# Editing a nanobody against a thioesterase domain-containing protein

The target is a thioesterase domain-containing protein from Halioxenophilus aromaticivorans.

Target: MVVGVVEDWFSEALNWSFQEMHLEHKLGVPTVSIECQFQSACRIGDTIDFSLTLAHLGNSSCTVHIVAQCQDRPVFDTKNILVLTELSAEALVSRPFPESYREKMKPYLEG

Starting nanobody, numbered sequentially: QVKLQESGGGLVQPGESLTLSCAVSVRLFGIIKRGWYRQAPGKQREMVASIIGRDIIEYLDSVKGRFTVSRDNTKNTVKLQMNSLKPEDTAIYYCNAGRKKIYGTEDYWGQGTQVTVSS

Backbone model:
């Protein structure tokens, strides 16, 4: 579910789908670290609402902060570190975010 | 429920200064935009100053150089310093916070605080 939120964000907010990233740019954004706090539960049939901000934006990495809420009540809070990497069979090689996409990311920075 | 609370409005003379402050509820998650709008009688609400993300700041052209928006994350407040006030700055000033959801946008508004600059 969180992976789907991240994928939707790249497509909709950055106009950079994972398909385009993989096929045309030969890049990926694997998650290298996850921190998660479960805070409450939703009832069956409740609508879960997601917000996404960036806790950090580095040269080749970012920390995505996702809060899931039922109405006003937070359900979980996650921080995922993503690293932009070359698609390779052997090892992870990081790459800086292209400036055009970096500019679209900046409005989501916390703090 | 009250999510944003403004303070600091009042009556001043032309050329004087005011500082508006807005307390932002800690229960608001995912806020990416914080700022101030104003509405004069008979006019539409307009953006005055906005902080987007961490450090992107936008101002209405007519207030550039006179107004400064800032925030204090430790107190969860947003401030508007208004210098060199003019009668045309008279309006109700509203604190605004924008939450950008994956599918859509949600804006929160304060109740407003009156700023009157006598002529």
């Amino acid at each position: 579910m969180v992976v789907g939120v991240v994928e939707d964000w790249f497509s909709e907010a950055l106009n950079w789908s994972f398909q385009e990233m993989h096929l045309e740019h030969k890049l990926g954004v694997p998650t290298v670290s996850i921190e998660c706090q479960f805070q409450s539960a939703c009832r069956i049939g409740d609508t879960i609402d997601f917000s996404l901000t960036l806790a950090h934006l580095g040269n080749s990495s970012c920390t995505v902060h996702i809060v899931a809420q039922c109405q006003d009540r937070p359900v979980f809070d996650t921080k995922n570190i993503l690293v932009l990497t070359e698609l390779s069979a052997e090892a992870l090689v990081s790459r800086p975010f292209p400036e055009s996409y970096r500019e679209k990311m900046k409005p989501y920075l916390e703090g | 429920q009250v999510k944003l609370q403004e303070s600091g409005g009042g009556l001043v003379q032309p050329g004087e200064s005011l500082t508006l402050s807005c307390a932002v509820s800690v229960r608001l998650f995912g806020i990416i935009k914080r700022g101030w709008y104003r509405q004069a009688p008979g006019k539409q609400r307009e953006m005055v100053a906005s902080i987007i993300g961490r450090d992107i700041i936008e101002y209405l052209d007519s207030v550039k150089g006179r107004f400064t928006v800032s925030r204090d994350n430790t107190k969860n407040t947003v401030k508007l310093q208004m210098n060199s006030l003019k009668p045309e700055d008279t309006a109700i000033y509203y604190c605004n916070a924008g939450r950008k959801k994956i599918y859509g946008t949600e804006d929160y508004w304060g109740q407003g605080t009156q700023v009157t600059v006598s002529s």

All structures and binding effects here are computed, and would need confirming by experiment.

## Trial 1: K101R

Problem: Binder K101, in CDR3, forms a salt bridge with target D49. Is the K101R variant predicted to be the better binder?

Solution: No, it is predicted worse, so the parent stays. The variant has no reliable pose, leaving no contacts to explain why.

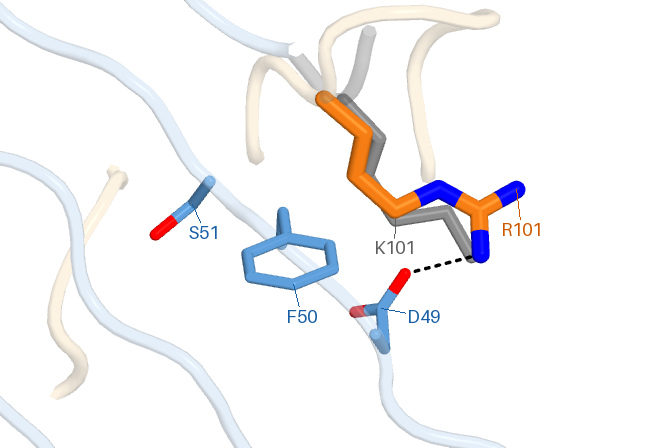
K101R near target D49, F50 and S51, with the old side chain gray, the new orange and target residues blue. Throughout, dashed lines are the polar contacts of just the one model drawn; some don't hold up in repeat predictions, and the text doesn't count them.

## Trial 2: K100W

Problem: Binder K100, in CDR3, rests against target Y108. Does K100W help or harm predicted binding?

Solution: It helps greatly and is carried forward. W100 touches target D8, W9, L52 and Y108 and hydrogen-bonds to E12. Its broad ring probably fills this largely hydrophobic patch better than lysine can.

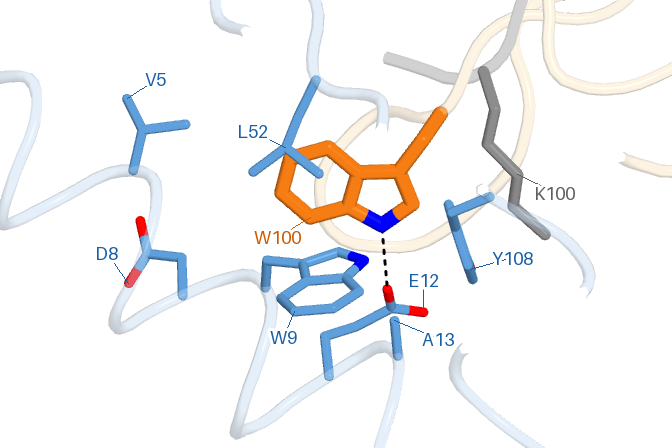
K100W among target D8, W9, E12, L52 and Y108.

## Trial 3: K101E

Problem: Binder K101 now pairs with target D49 and hydrogen-bonds to the target's F50 backbone. Does K101E impair predicted binding?

Solution: Yes, severely, and the edit is dropped. Both interactions vanish, and E101 sits beside target D49, where the two negative charges likely repel.

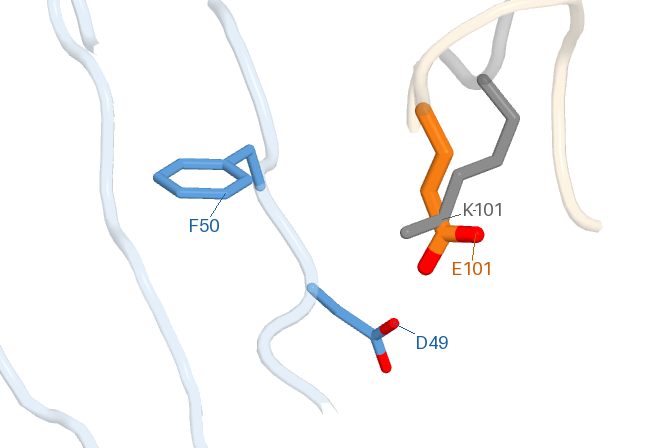
K101E beside target D49 and F50.

## Trial 4: I32W

Problem: Binder I32, in CDR1, touches target Y108. Is the I32W variant a weaker or stronger predicted partner?

Solution: Much weaker, it appears, so the parent stands. No dependable pose emerges; tryptophan may be too bulky here, but that is a guess.

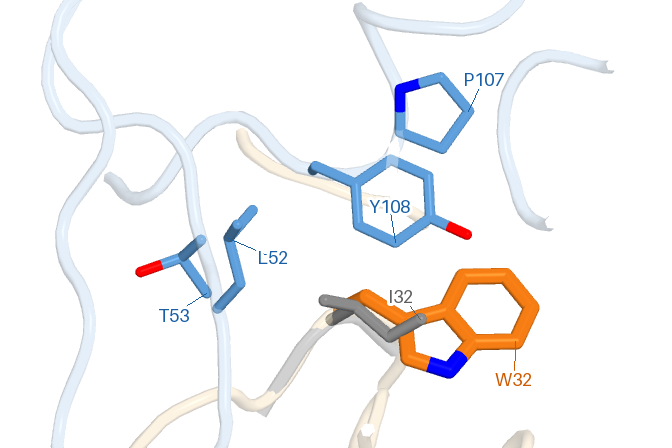
I32W near target L52, T53, P107 and Y108.

## Trial 5: I102R

Problem: Binder I102, in CDR3, lies against target D8. If built, would the I102R variant be expected to beat the parent?

Solution: Most likely, yes, and it becomes the parent. R102 lies along target helix residues G4, V5 and D8, forms a salt bridge with D8 and hydrogen-bonds to the G4 backbone. Its own backbone bonds to that of target F50. Giving the aspartate a positive partner plausibly drives the gain.

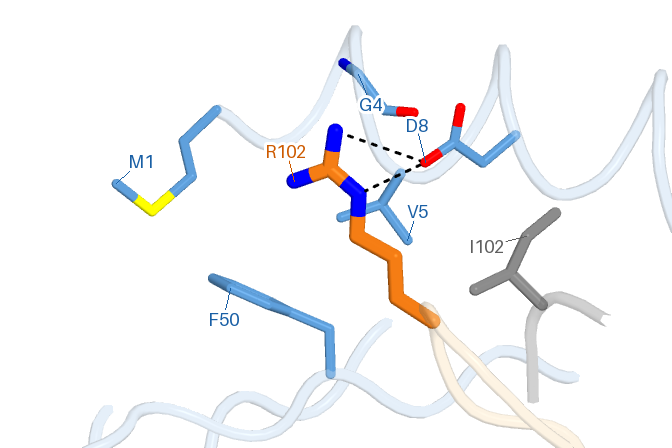
I102R near target G4, V5, D8 and F50, with the old binder laid onto the new pose.

## Trial 6: F29Y

Problem: Binder F29, in CDR1, covers target strand residues V67, Q69 and P74. Is the F29Y variant predicted to bind better?

Solution: No, it is predicted comparable, and F29 stays. Tyrosine touches the same residues, so its hydroxyl seems to add little.

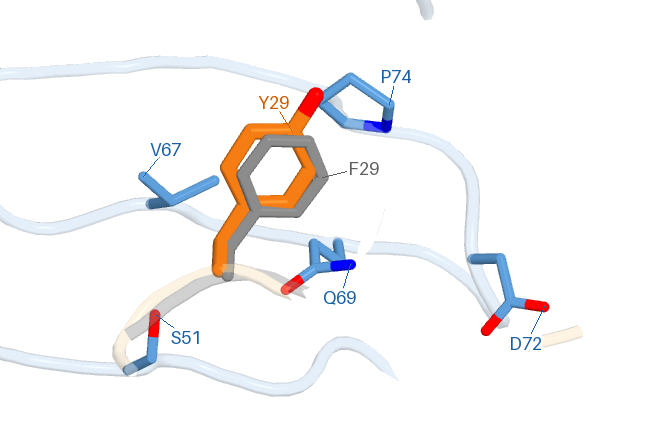
F29Y beside target V67, Q69 and P74.

## Trial 7: I32T+Y103M

Problem: Binder I32 contacts target Y108, while binder Y103, in CDR3, only grazes target D8 and E12. Does I32T+Y103M help or harm modelled binding?

Solution: It helps, and both edits are kept. T32 touches target T53 as well as Y108. M103 settles against target T47 and D49, with a backbone hydrogen bond to D49. Both may fit more closely, but neither can be credited alone.

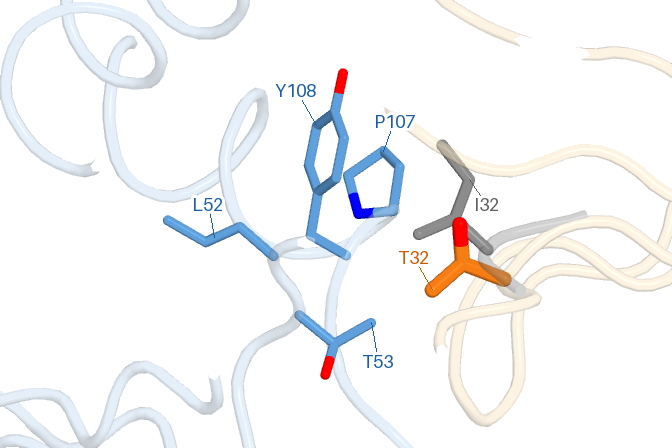
I32T near target T53 and Y108.

## Trial 8: R102I

Problem: Binder R102 contacts target G4, V5 and F50 and pairs with D8. Is the reversal R102I expected to impair binding?

Solution: Yes, predicted binding is impaired, so R102 remains. Isoleucine still touches target V5 and D8 but loses the salt bridge and the backbone bond to F50. Hydrophobic contact alone seems a poorer match.

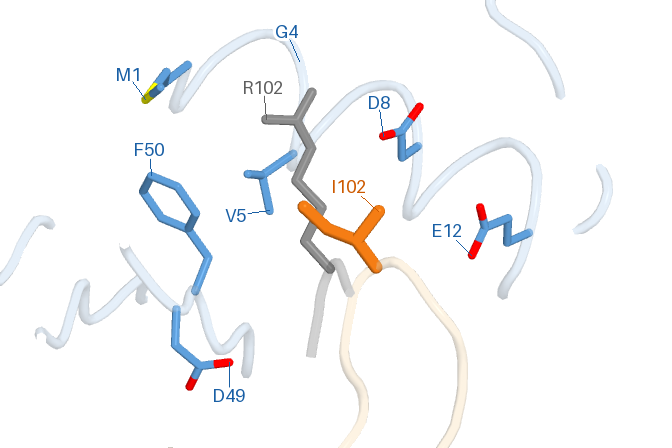
R102I near target G4, V5, D8 and F50.

## Trial 9: T32I+R102V

Problem: Binder T32 touches target T53 and Y108, and binder R102 pairs with target D8. Is T32I+R102V computed to make a weaker or stronger partner?

Solution: Weaker, it appears, and neither edit is kept. I32 retains only target Y108, and V102 only an uncharged contact with target D8. The missing salt bridge probably contributes, though the edits are not separated here.

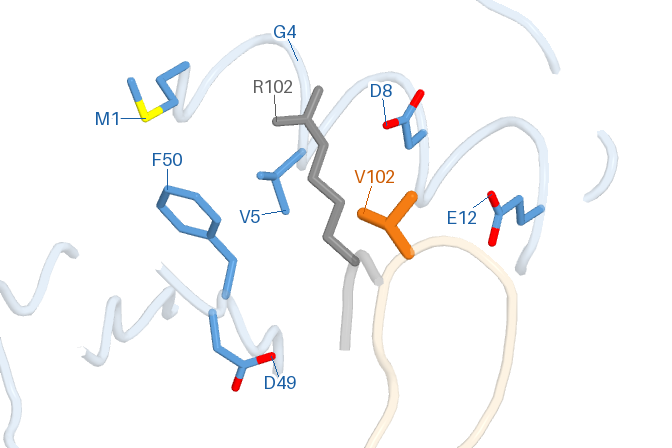
R102V near target V5, D8 and F50.

## Trial 10: K101R

Problem: Binder K101 now touches target F50 and S51 besides pairing with D49. Would K101R, built on this parent, be expected to beat it?

Solution: Probably not; they are predicted even, and K101 stays. Arginine keeps the target D49 salt bridge and S51 contact. The contrast with trial 1 suggests that an edit's effect depends on its surroundings.

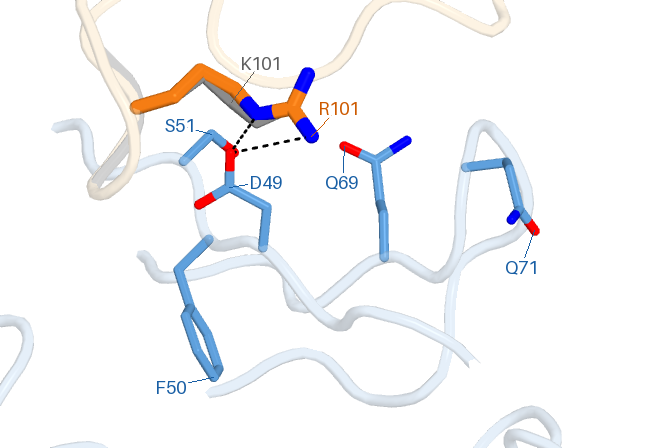
K101R beside target D49, F50 and S51.

## Trial 11: F29L

Problem: Binder F29 still rests on target V67, Q69 and P74. Is the F29L variant predicted to be the better binder?

Solution: No, it is predicted worse and is discarded. Leucine keeps target V67 and P74 but loses Q69, and the binder's CDR3 contacts rearrange. Which change matters is unclear.

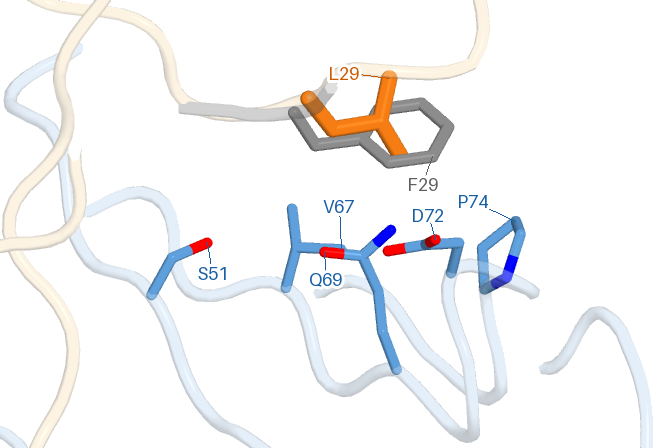
F29L near target V67, Q69 and P74.

## Trial 12: G30P+R99F

Problem: Binder G30, in CDR1, brushes target S51 and T53; binder R99, in CDR3, forms a salt bridge with target D72. Does G30P+R99F help or harm predicted binding?

Solution: It harms it greatly, so the parent stays. P30 meets target T53 and E110, and F99 meets target S51, but target D72 loses its salt bridges to binder R99 and framework K3. Lost charge pairing, proline's rigidity or both could be responsible.

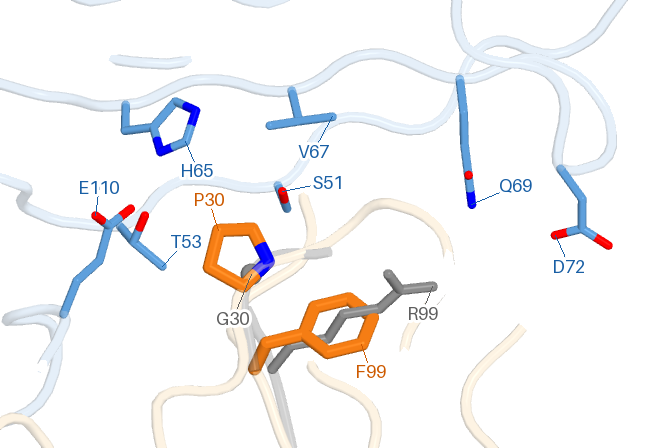
G30P+R99F near target S51, T53, D72 and E110.

## Trial 13: G30S+R102V

Problem: Binder G30 scarcely reaches target S51 and T53, while binder R102 pairs with target D8. Does G30S+R102V impair modelled binding?

Solution: Yes, severely, and both edits are dropped. S30 touches target T53 and hydrogen-bonds to E110. V102 keeps target V5 and the F50 backbone bond but loses D8, and binder K3 again leaves target D72. The lost salt bridges may outweigh the new bond, though neither edit is isolated.

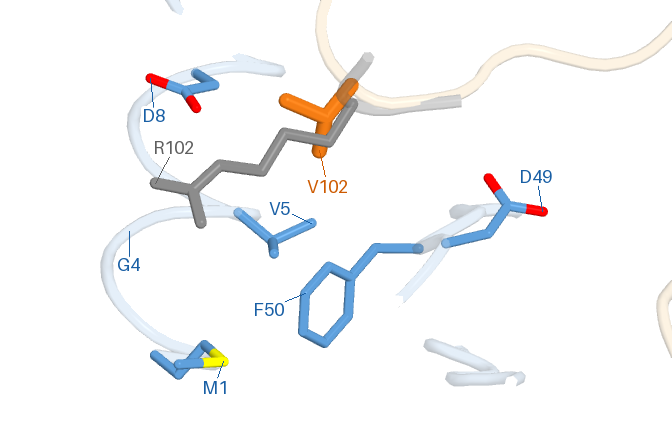
R102V beside target G4, V5, D8 and F50.

## Trial 14: W100N

Problem: Binder W100 nestles among target V5, W9, L52 and Y108. Is the W100N variant a weaker or stronger predicted partner?

Solution: Far weaker, it appears, and W100 stays. No trustworthy pose results, but small, polar asparagine presumably cannot cover this hydrophobic patch.

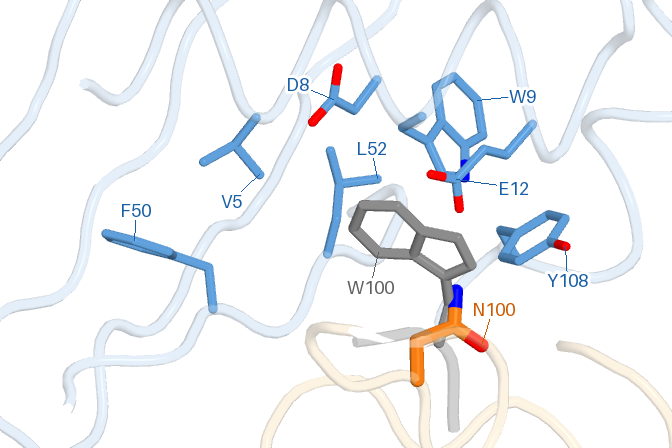
W100N, laid onto the parent's pose, near target V5, W9, L52 and Y108.

## Trial 15: W100M

Problem: W100M puts a flexible, nonpolar side chain where binder W100 meets target V5, W9, L52 and Y108. If built, would it be expected to beat the parent?

Solution: Probably not; it is predicted to fall far short and is dropped. Methionine touches only target P107 and Y108, suggesting that size and shape matter alongside hydrophobicity.

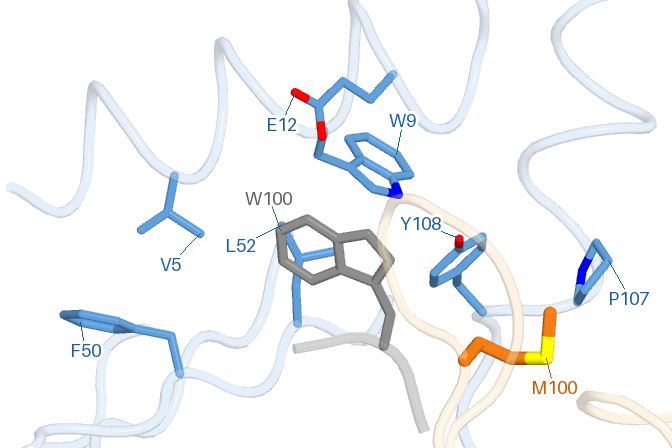
W100M among target W9, L52, P107 and Y108.

## Trial 16: F29V

Problem: Binder F29 spans target V67, Q69 and P74. Is the F29V variant predicted to bind better?

Solution: No, it is predicted comparable, and the parent stays. Valine touches only target V67, so the ring seems dispensable. These contacts do not explain why leucine fares worse.

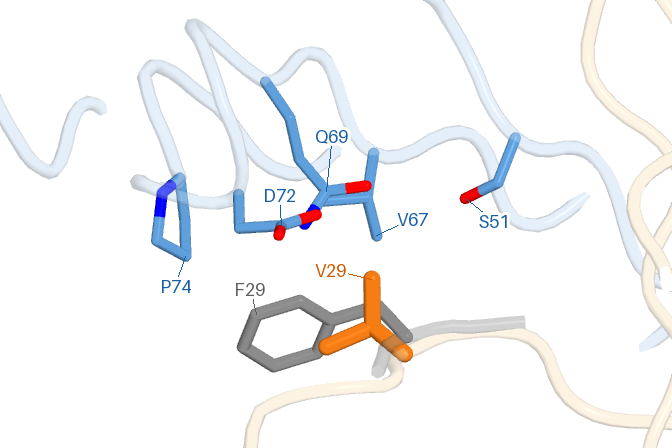
F29V beside target V67, Q69 and P74.

## What this target wants

The best design carries I32T+K100W+I102R+Y103M and is predicted to bind far better than the start, with a confidently modelled interface.

Final sequence: QVKLQESGGGLVQPGESLTLSCAVSVRLFGITKRGWYRQAPGKQREMVASIIGRDIIEYLDSVKGRFTVSRDNTKNTVKLQMNSLKPEDTAIYYCNAGRWKRMGTEDYWGQGTQVTVSS

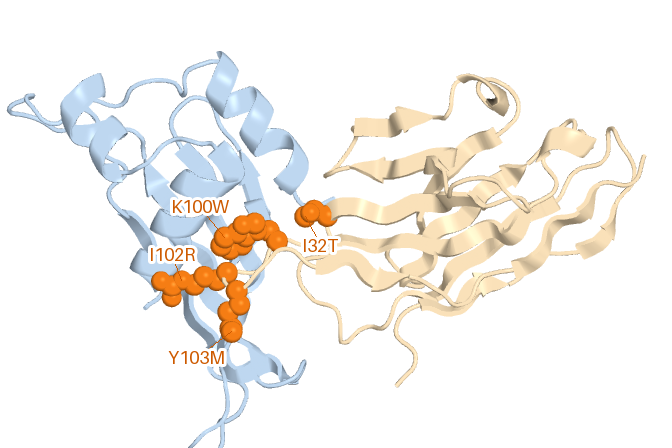
The final complex, with the target pale blue, the binder pale orange and side chains that differ from the start as orange spheres.

The predictions favor an interface centered on CDR3: tryptophan at binder position 100 against target V5, W9, L52 and Y108, a positive side chain at 101 for target D49, and arginine at 102 for target D8. Lysine is the safer choice at 101. Binder T32 and M103 are favored as a pair, while position 29 accepts phenylalanine, tyrosine or valine. The unedited CDR2 contacts target K106, P107, L109 and G111, but its preferences are untested.

In the binder, the predictions disfavor asparagine or methionine at 100, negative charge at 101, branched hydrophobic side chains at 102, tryptophan at 32 and leucine at 29. They also suggest keeping G30 and R99, although that evidence comes only from paired edits.